Client: The target is a gas vesicle protein from Eubacteriales, with this sequence: MGVVDVVRATEDFFRVVLNKDTSVIAVVPTEDGWNVRAEVIEDIEYLRERAKDDVVALYEVRLDRLLNILGFDRIDMRERDDFGSKG

The starting minibinder is: MEAIKLFKEIIELFNKIRKKAGYTSKIEYEPPDGEQYHPALGFLRYTFNNLMGKNDKIKEKFRKDPDLKEDLKELKKLLEKFEEEIEKLQ

The predicted pose of the binder on its target:
């Protein structure tokens, strides 16, 4: 069971639960499965229409060795400053 | 507050059912706040829909064990109550 399977399970989970695409940025093995870090860029069309910074949510997702999702938490949320600071 | 109590009850019941059915892992999910209530409901429904999986032994346990059947009915009721409670917070 490889990293590609872990990434795919995480992406499928986010599409079902949040109806959003995600970018997996880290896969860390644990004693009983994996911790995965994934980023979700919030509603880009809404933000671009209002000339606001993109909002990036960072999640940590826990999977067991059978790829069941055991939980997920939003561990960071930030605006990217490059778009808003020139206003 | 009622939504958080329901969430905790749901997680506990999920893990009780999963242990009885033969799962060795536990769901570990922190109670939601703010706009995380709807993602939490989605997670809980995803977990409910995948509870039996593709394992014939697990499916058979749900068919044969009346306590598991009653636990499933309670779980579904709690999920419906959780949805009602988070809709009040809108």
């Amino acid at each position: 069971m490889g990293v590609v399977d872990v990434v795919r399970a995480t992406e499928d989970f986010f599409r079902v639960v949040l109806n959003k695409d995600t970018s997996v940025i880290a896969v860390v093995p644990t004693e009983d499965g994996w911790n995965v870090r994934a980023e979700v860029i919030e509603d880009i069309e809404y933000l671009r229409e209002r000339a606001k910074d993109d909002v990036v949510a960072l999640y940590e997702v826990r999977l067991d060795r059978l790829l069941n999702i055991l939980g997920f938490d939003r561990i960071d949320m930030r605006e990217r400053d490059d778009f808003g600071s020139k206003g | 507050m009622e939504a958080i109590k329901l969430f905790k009850e749901i997680i506990e019941l999920f893990n009780k059912i999963r242990k009885k059915a033969g799962y060795t892992s536990k769901i570990e999910y922190e109670p939601p706040d703010g706009e995380q209530y709807h993602p939490a409901l989605g997670f809980l429904r995803y977990t409910f829909n995948n509870l039996m999986g593709k394992n014939d032994k697990i499916k058979e346990k749900f068919r044969k064990d009346p306590d598991l059947k009653e636990d499933l009915k309670e779980l579904k009721k709690l999920l419906e109550k959780f949805e009602e409670e988070i809709e009040k917070l809108q």

Consultant: The structures and binding effects here are all computed estimates that experiments would have to confirm.

Client: What happens when the binder takes Glu28Gln, Ile58Val and Lys64Asn?

Consultant: It is predicted to bind more tightly and becomes the current lead. Loop residue Gln28 keeps the backbone hydrogen bonds to the target's Arg62 and Leu70, while helical positions 58 and 64 have no stable target contact before or after. The contacts don't explain the gain.

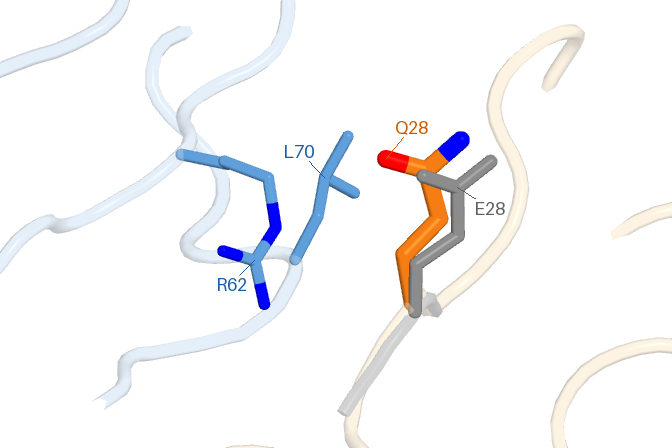
Glu28Gln beside the target's Arg62 and Leu70, with the old side chain gray, the new one orange and target residues blue. Dashes in these pictures mark polar contacts in a single prediction; the discussion ignores those that don't recur across predictions.

Client: And Ser25Val with Tyr46Met?

Consultant: That design is a far poorer predicted binder, with no reliable placement on the target. Loop residue Ser25 had hydrogen-bonded to the target's Asp64, and Tyr46, in the binder's second helix, had rested against the target's Phe13, Val16 and Val17. Valine lacks the hydroxyl and methionine the broad ring, so either could be responsible.

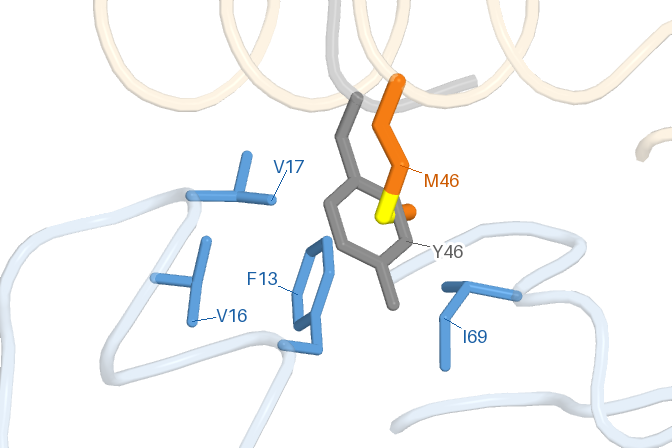
Tyr46Met with the target's Phe13, Val16, Val17 and Ile69.

Client: What about Gln28Ser and Tyr29Leu?

Consultant: The calculation favors them, and both carry forward. Ser28 keeps the backbone bonds and adds a hydrogen bond to the target's Arg62. Leu29 stays against the target's Phe72, though without tyrosine's contact with Gly71. The new bond may help, but the mutations' effects can't be separated.

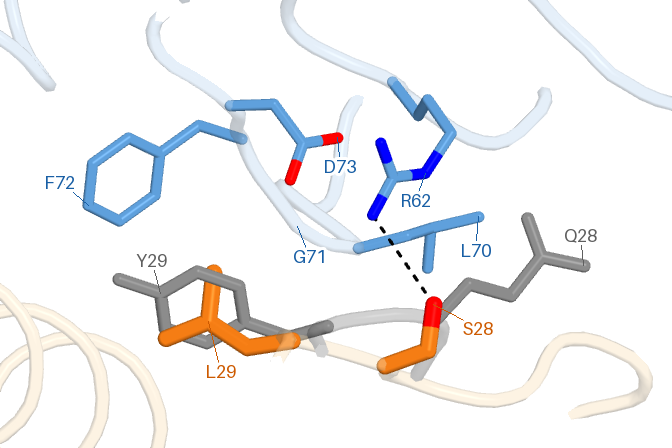
Gln28Ser and Tyr29Leu near the target's Arg62, Leu70, Gly71 and Phe72.

Client: Suppose Lys26Glu comes with Leu29Tyr?

Consultant: Predicted binding is weaker. Tyrosine regains the target's Gly71, and loop position 26 only grazes the target's Leu70 either way. However, the binder's Ser28 loses its added bond to Arg62, which may outweigh the recovered contact.

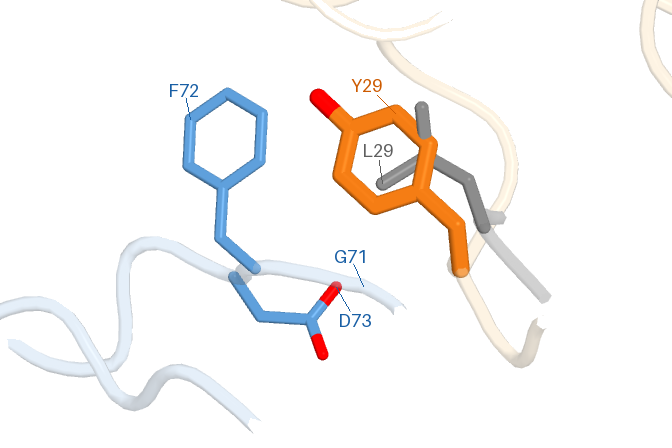
Leu29Tyr beside the target's Gly71, Phe72 and Asp73.

Client: How do Glu30Asp, Glu35Lys and Phe43Tyr fare?

Consultant: The calculation disfavors them. Asp30 puts negative charge near the target's Asp73, Lys35 loses glutamate's salt bridge to the target's Arg74, and Ser28's added bond disappears. In the second helix, Tyr43 hydrogen-bonds to the target backbone at Ile69 and Leu70 but gives up phenylalanine's nonpolar contact with Leu70. Any of these losses or repulsions could contribute.

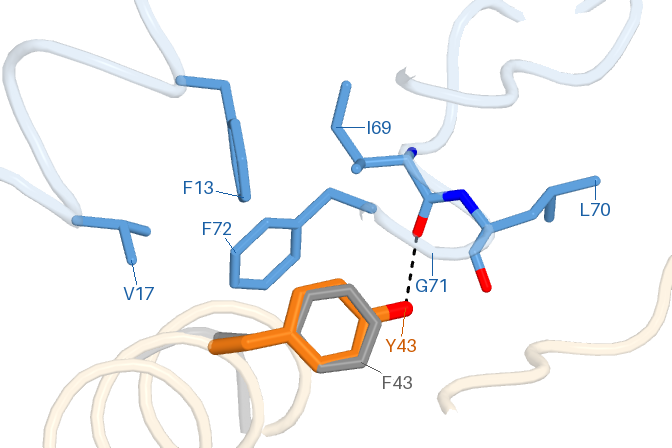
Phe43Tyr among the target's Phe13, Ile69, Leu70, Gly71 and Phe72.

Client: What do Leu29Glu and Tyr46Trp do?

Consultant: Predicted binding is essentially unchanged, so the current lead stays. Glu29 loses the target's Phe72. Trp46 covers the target's Phe13, Val16, Val17 and Ile69 as tyrosine does, and touches Asp12 without tyrosine's hydrogen bond. Another large aromatic seems acceptable here, though the mutations might offset each other.

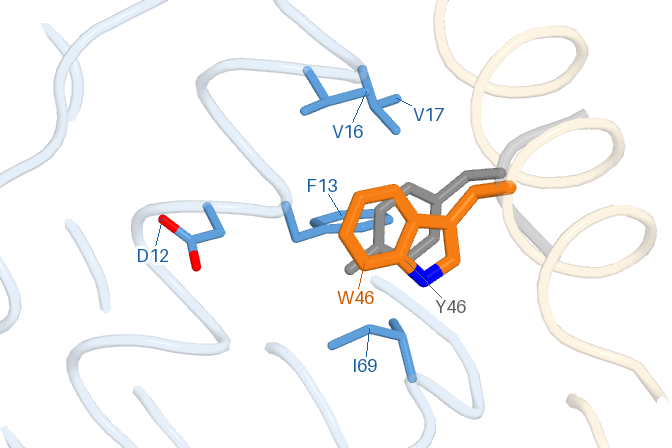
Tyr46Trp against the target's Asp12, Phe13, Val16, Val17 and Ile69.

Client: And Gly42Asn with Lys81Glu?

Consultant: This design is predicted to bind more weakly, in a different pose. Gly42, in the second helix, had just brushed the target's Val17, whereas Asn42 has no lasting contact. Position 81, in the fourth helix, has none before or after. Perhaps a side chain at 42 crowds the original fit.

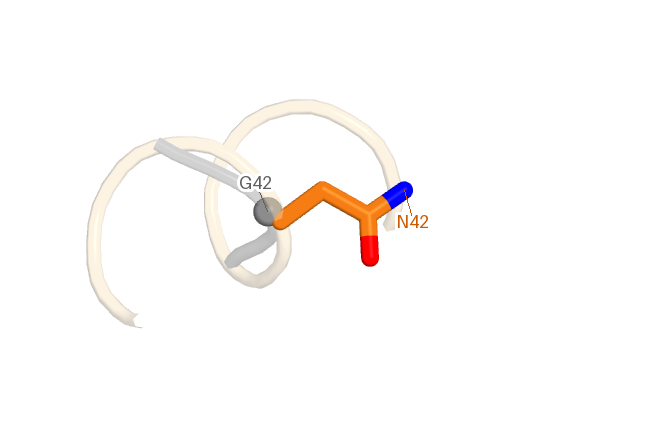
Gly42Asn, with the old binder overlaid on the new pose and no target residue near enough to draw.

Client: What comes of Ile27Met and Thr47Asn?

Consultant: They give a better predicted binder, now the current lead. In the loop, Met27 touches the target's Leu70 more lightly than isoleucine did. In the second helix, Asn47 hydrogen-bonds to the backbone of the target's Ile69, where threonine had no steady contact. That bond is a plausible, though unisolated, source of the gain.

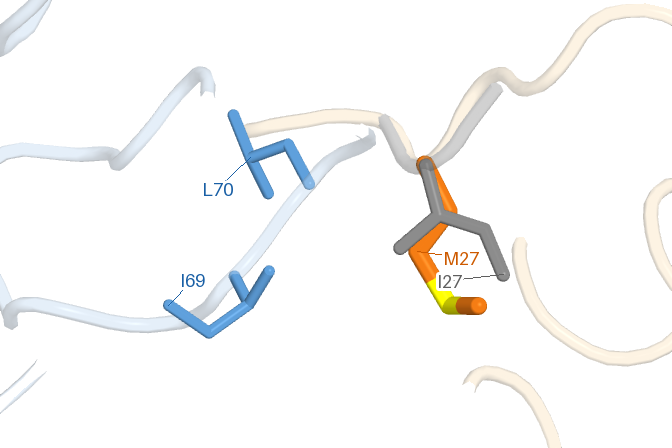
Ile27Met near the target's Ile69 and Leu70.

Client: How about Pro39Met and Tyr46Arg?

Consultant: Predicted binding is much weaker, and the pose changes. Pro39, in the second helix, had lain against the target's Leu18 and Phe72, but methionine meets Val4 instead. Arg46 leaves tyrosine's hydrophobic patch for a salt bridge with the target's Glu11. The new contacts apparently cannot replace the original nonpolar fit.

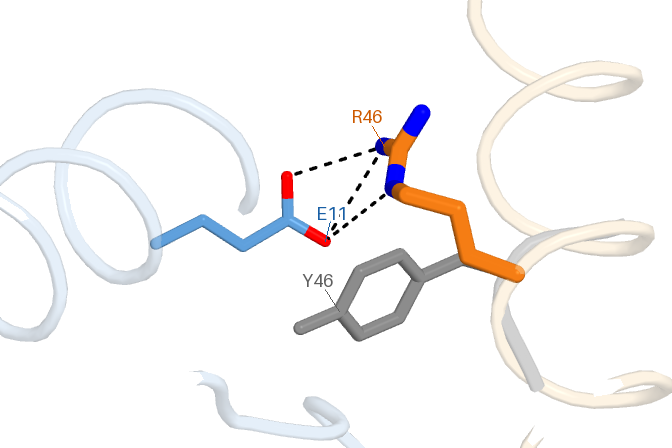
Tyr46Arg with the target's Glu11, the old binder overlaid on the new pose.

Client: What if the mutations are Arg18Lys, Glu30Leu and Asn47Asp?

Consultant: The calculation strongly disfavors that design. Leu30 gains contact and a backbone bond with the target's Asp73, but Lys18, in the first helix, loses arginine's salt bridge to the target's Asp64. Asp47 loses the Ile69 backbone bond, perhaps because aspartate cannot donate as asparagine does. The binder's Tyr23 also leaves the target's Leu66, and Tyr46 loses its Asp12 bond.

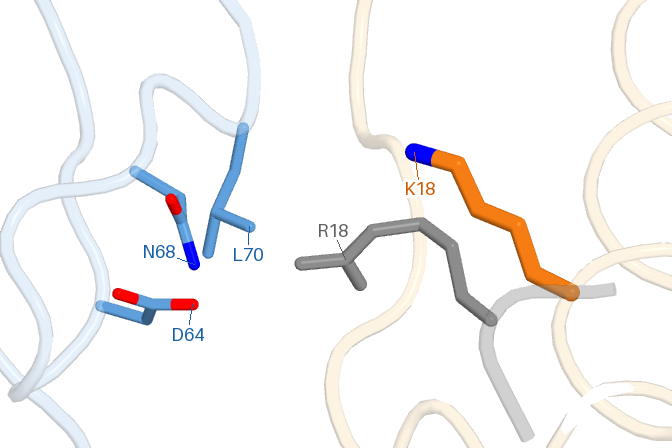
Arg18Lys near the target's Asp64, Asn68 and Leu70.

Client: And Arg18Lys with Tyr46Asp?

Consultant: This is a much poorer predicted binder, and its position on the target is uncertain. Besides replacing the arginine that pairs with the target's Asp64, it swaps an aromatic ring for a short acid. That would probably suit neither the hydrophobic patch nor the target's nearby Asp12.

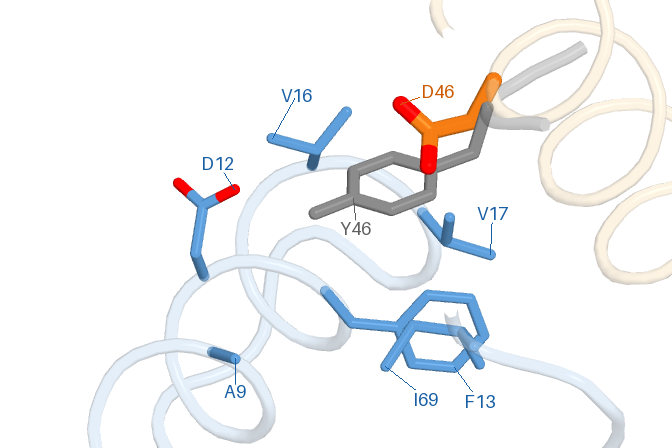
Tyr46Asp overlaid on the earlier pose, near the target's Asp12, Phe13, Val16, Val17 and Ile69.

Client: What is the effect of Gln36Met and Asn47Arg?

Consultant: The binder is predicted to bind far more weakly. Met36, in the second helix, lies against the target's Phe72 and Arg74, improving on glutamine's glancing contact. But Arg47 only skims the target's Asn68 and Ile69, without the backbone bond. The binder's Tyr23 loses Leu66, and Tyr46 loses Ile69 and its Asp12 bond. Arginine may be too long here.

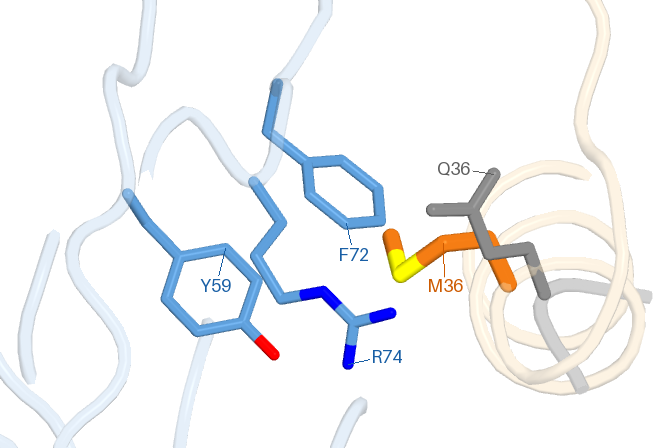
Gln36Met beside the target's Tyr59, Phe72 and Arg74.

Client: How does Glu30Asp do with Phe43Gly?

Consultant: It is heavily disfavored by the calculation, and no dependable pose emerges. Glu30 had hardly reached the target's Asp73, whereas Phe43 had nestled among the target's Phe13, Ile69, Leu70, Gly71 and Phe72. Glycine removes that ring and tends to destabilize helices, making it the likelier cause.

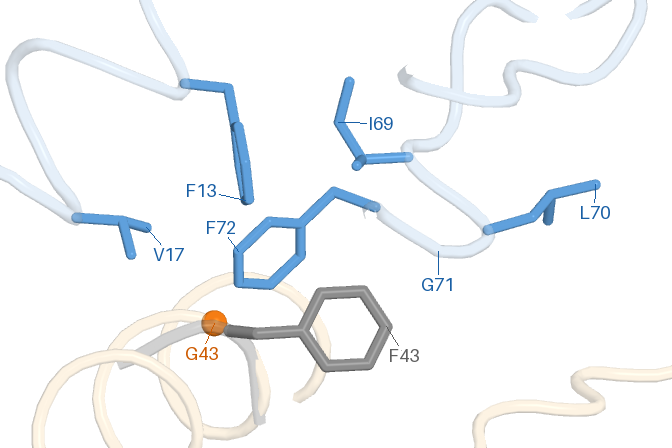
Phe43Gly overlaid on the earlier pose, near the target's Phe13, Ile69, Leu70, Gly71 and Phe72.

Client: What about Met1Ser and Ser25Gly?

Consultant: This design is predicted to bind more tightly and becomes the current lead. Position 1 has no steady target contact either way. Gly25 gives up serine's bond to the target's Asp64, but the binder's Thr24 now meets the target's Asp32 and Arg65, hydrogen-bonding to the Asp32 backbone. Glycine's flexibility may let the loop settle there, although the binder's Leu29 loses a contact with Gly71.

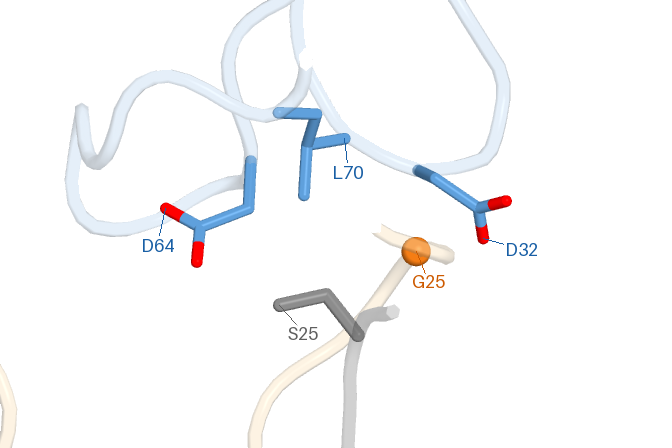
Ser25Gly near the target's Asp32, Asp64 and Leu70.

Client: And Gly42Arg with Asn55Ser?

Consultant: Predicted binding weakens sharply. Arg42 finds no stable partner, and loop residue Ser55 loses asparagine's contact with the target's Leu66. The binder's Thr24 no longer rests against Asp32 and Arg65, and Lys26 loses a backbone bond to the target's Arg62. Crowding at 42 is again possible, but position 55 could matter too.

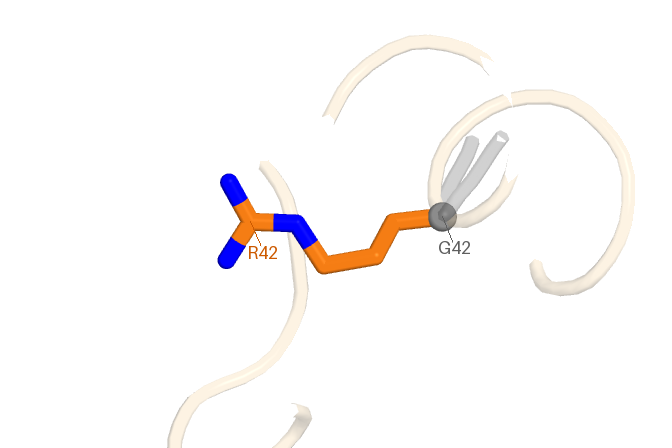
Gly42Arg, with the old binder overlaid on the new pose and no target residue within drawing range.

Client: What happens with Lys26Met, Leu29Gln and Asn55Leu?

Consultant: They make a far poorer predicted binder, with a shifted pose. The mutated positions lose their respective contacts with the target's Arg62, Phe72 and Leu66, and the binder's Thr24 loses Asp32 and Arg65. Since the design with glutamate at 29 held level, losing leucine alone may not explain this.

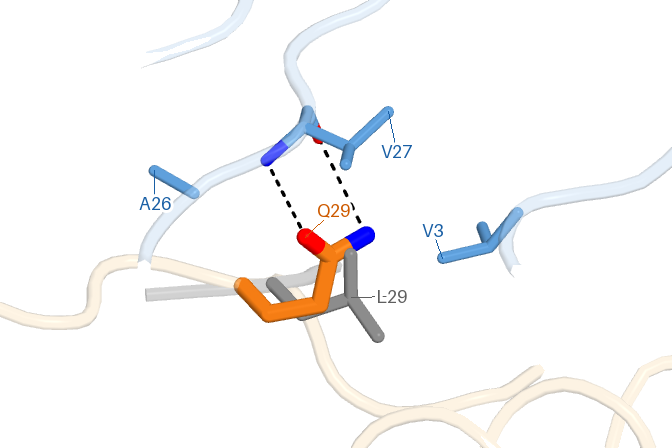
Leu29Gln with the target's Val3, Ala26 and Val27, the old binder overlaid on the new pose.

Client: How about Glu35Asp and Phe43Leu?

Consultant: The calculation strongly disfavors the pair. Asp35 gains a salt bridge to the target's Arg74, and nearby binder residues add contacts. But Leu43 keeps the target's Phe13, Ile69 and Phe72 while losing Leu70 and Gly71, and Thr24 lets go of Asp32 and Arg65. Leucine may fill this site less well than a flat ring.

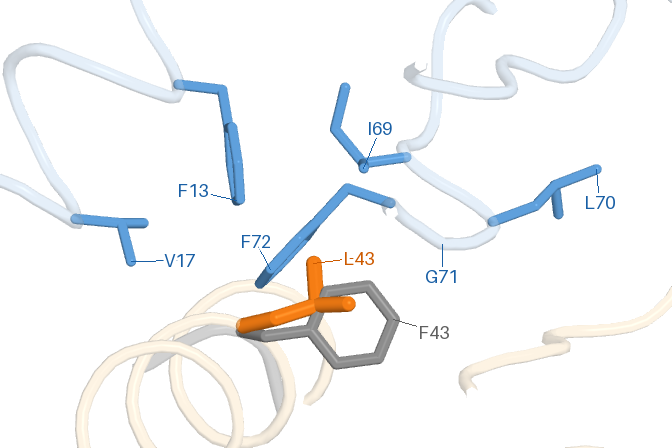
Phe43Leu among the target's Phe13, Ile69, Leu70, Gly71 and Phe72.

Client: Which design is best overall?

Consultant: The current lead, carrying Met1Ser, Ser25Gly, Ile27Met, Glu28Ser, Tyr29Leu, Thr47Asn, Ile58Val and Lys64Asn. It is a far better predicted binder than the start, with a confidently modelled interface. Its sequence is: SEAIKLFKEIIELFNKIRKKAGYTGKMSLEPPDGEQYHPALGFLRYNFNNLMGKNDKVKEKFRNDPDLKEDLKELKKLLEKFEEEIEKLQ

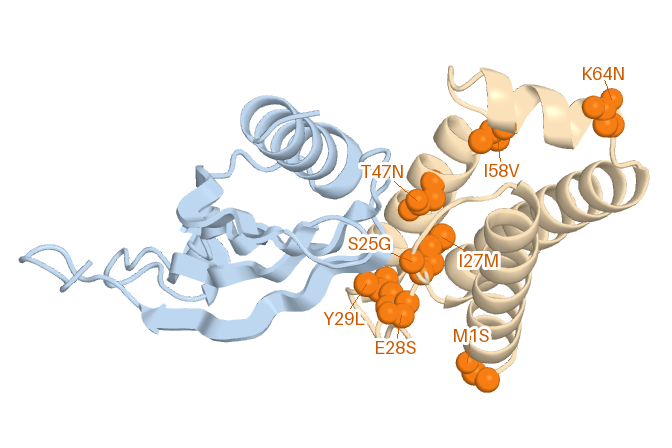
The final complex, with the target pale blue, the binder pale orange and side chains that differ from the start as orange spheres.

Client: What does this target want from a binder?

Consultant: The predictions favor aromatic rings on its hydrophobic face: phenylalanine at binder position 43 against the target's Phe13 and Ile69 through Phe72, and tyrosine, or possibly tryptophan, at 46 over Phe13, Val16 and Val17. Beside them, they favor proline at 39, glycine at 42 and asparagine at 47, bonding to the target's Ile69 backbone.

In the binder's loop, they favor glycine at 25, with Thr24 reaching the target's Asp32 and Arg65, and serine at 28, bonding to Arg62 and the Leu70 backbone. The binder's Arg18 pairs with the target's Asp64, while Tyr23 and Asn55 meet Leu66.

Because mutations came in groups, individual preferences remain inferences. Still, the predictions argue against nonaromatic residues at 43 or 46, added bulk at 42, charge at 47, and replacing Arg18 or Asn55. They also warn against gaining a peripheral contact at the expense of these central ones.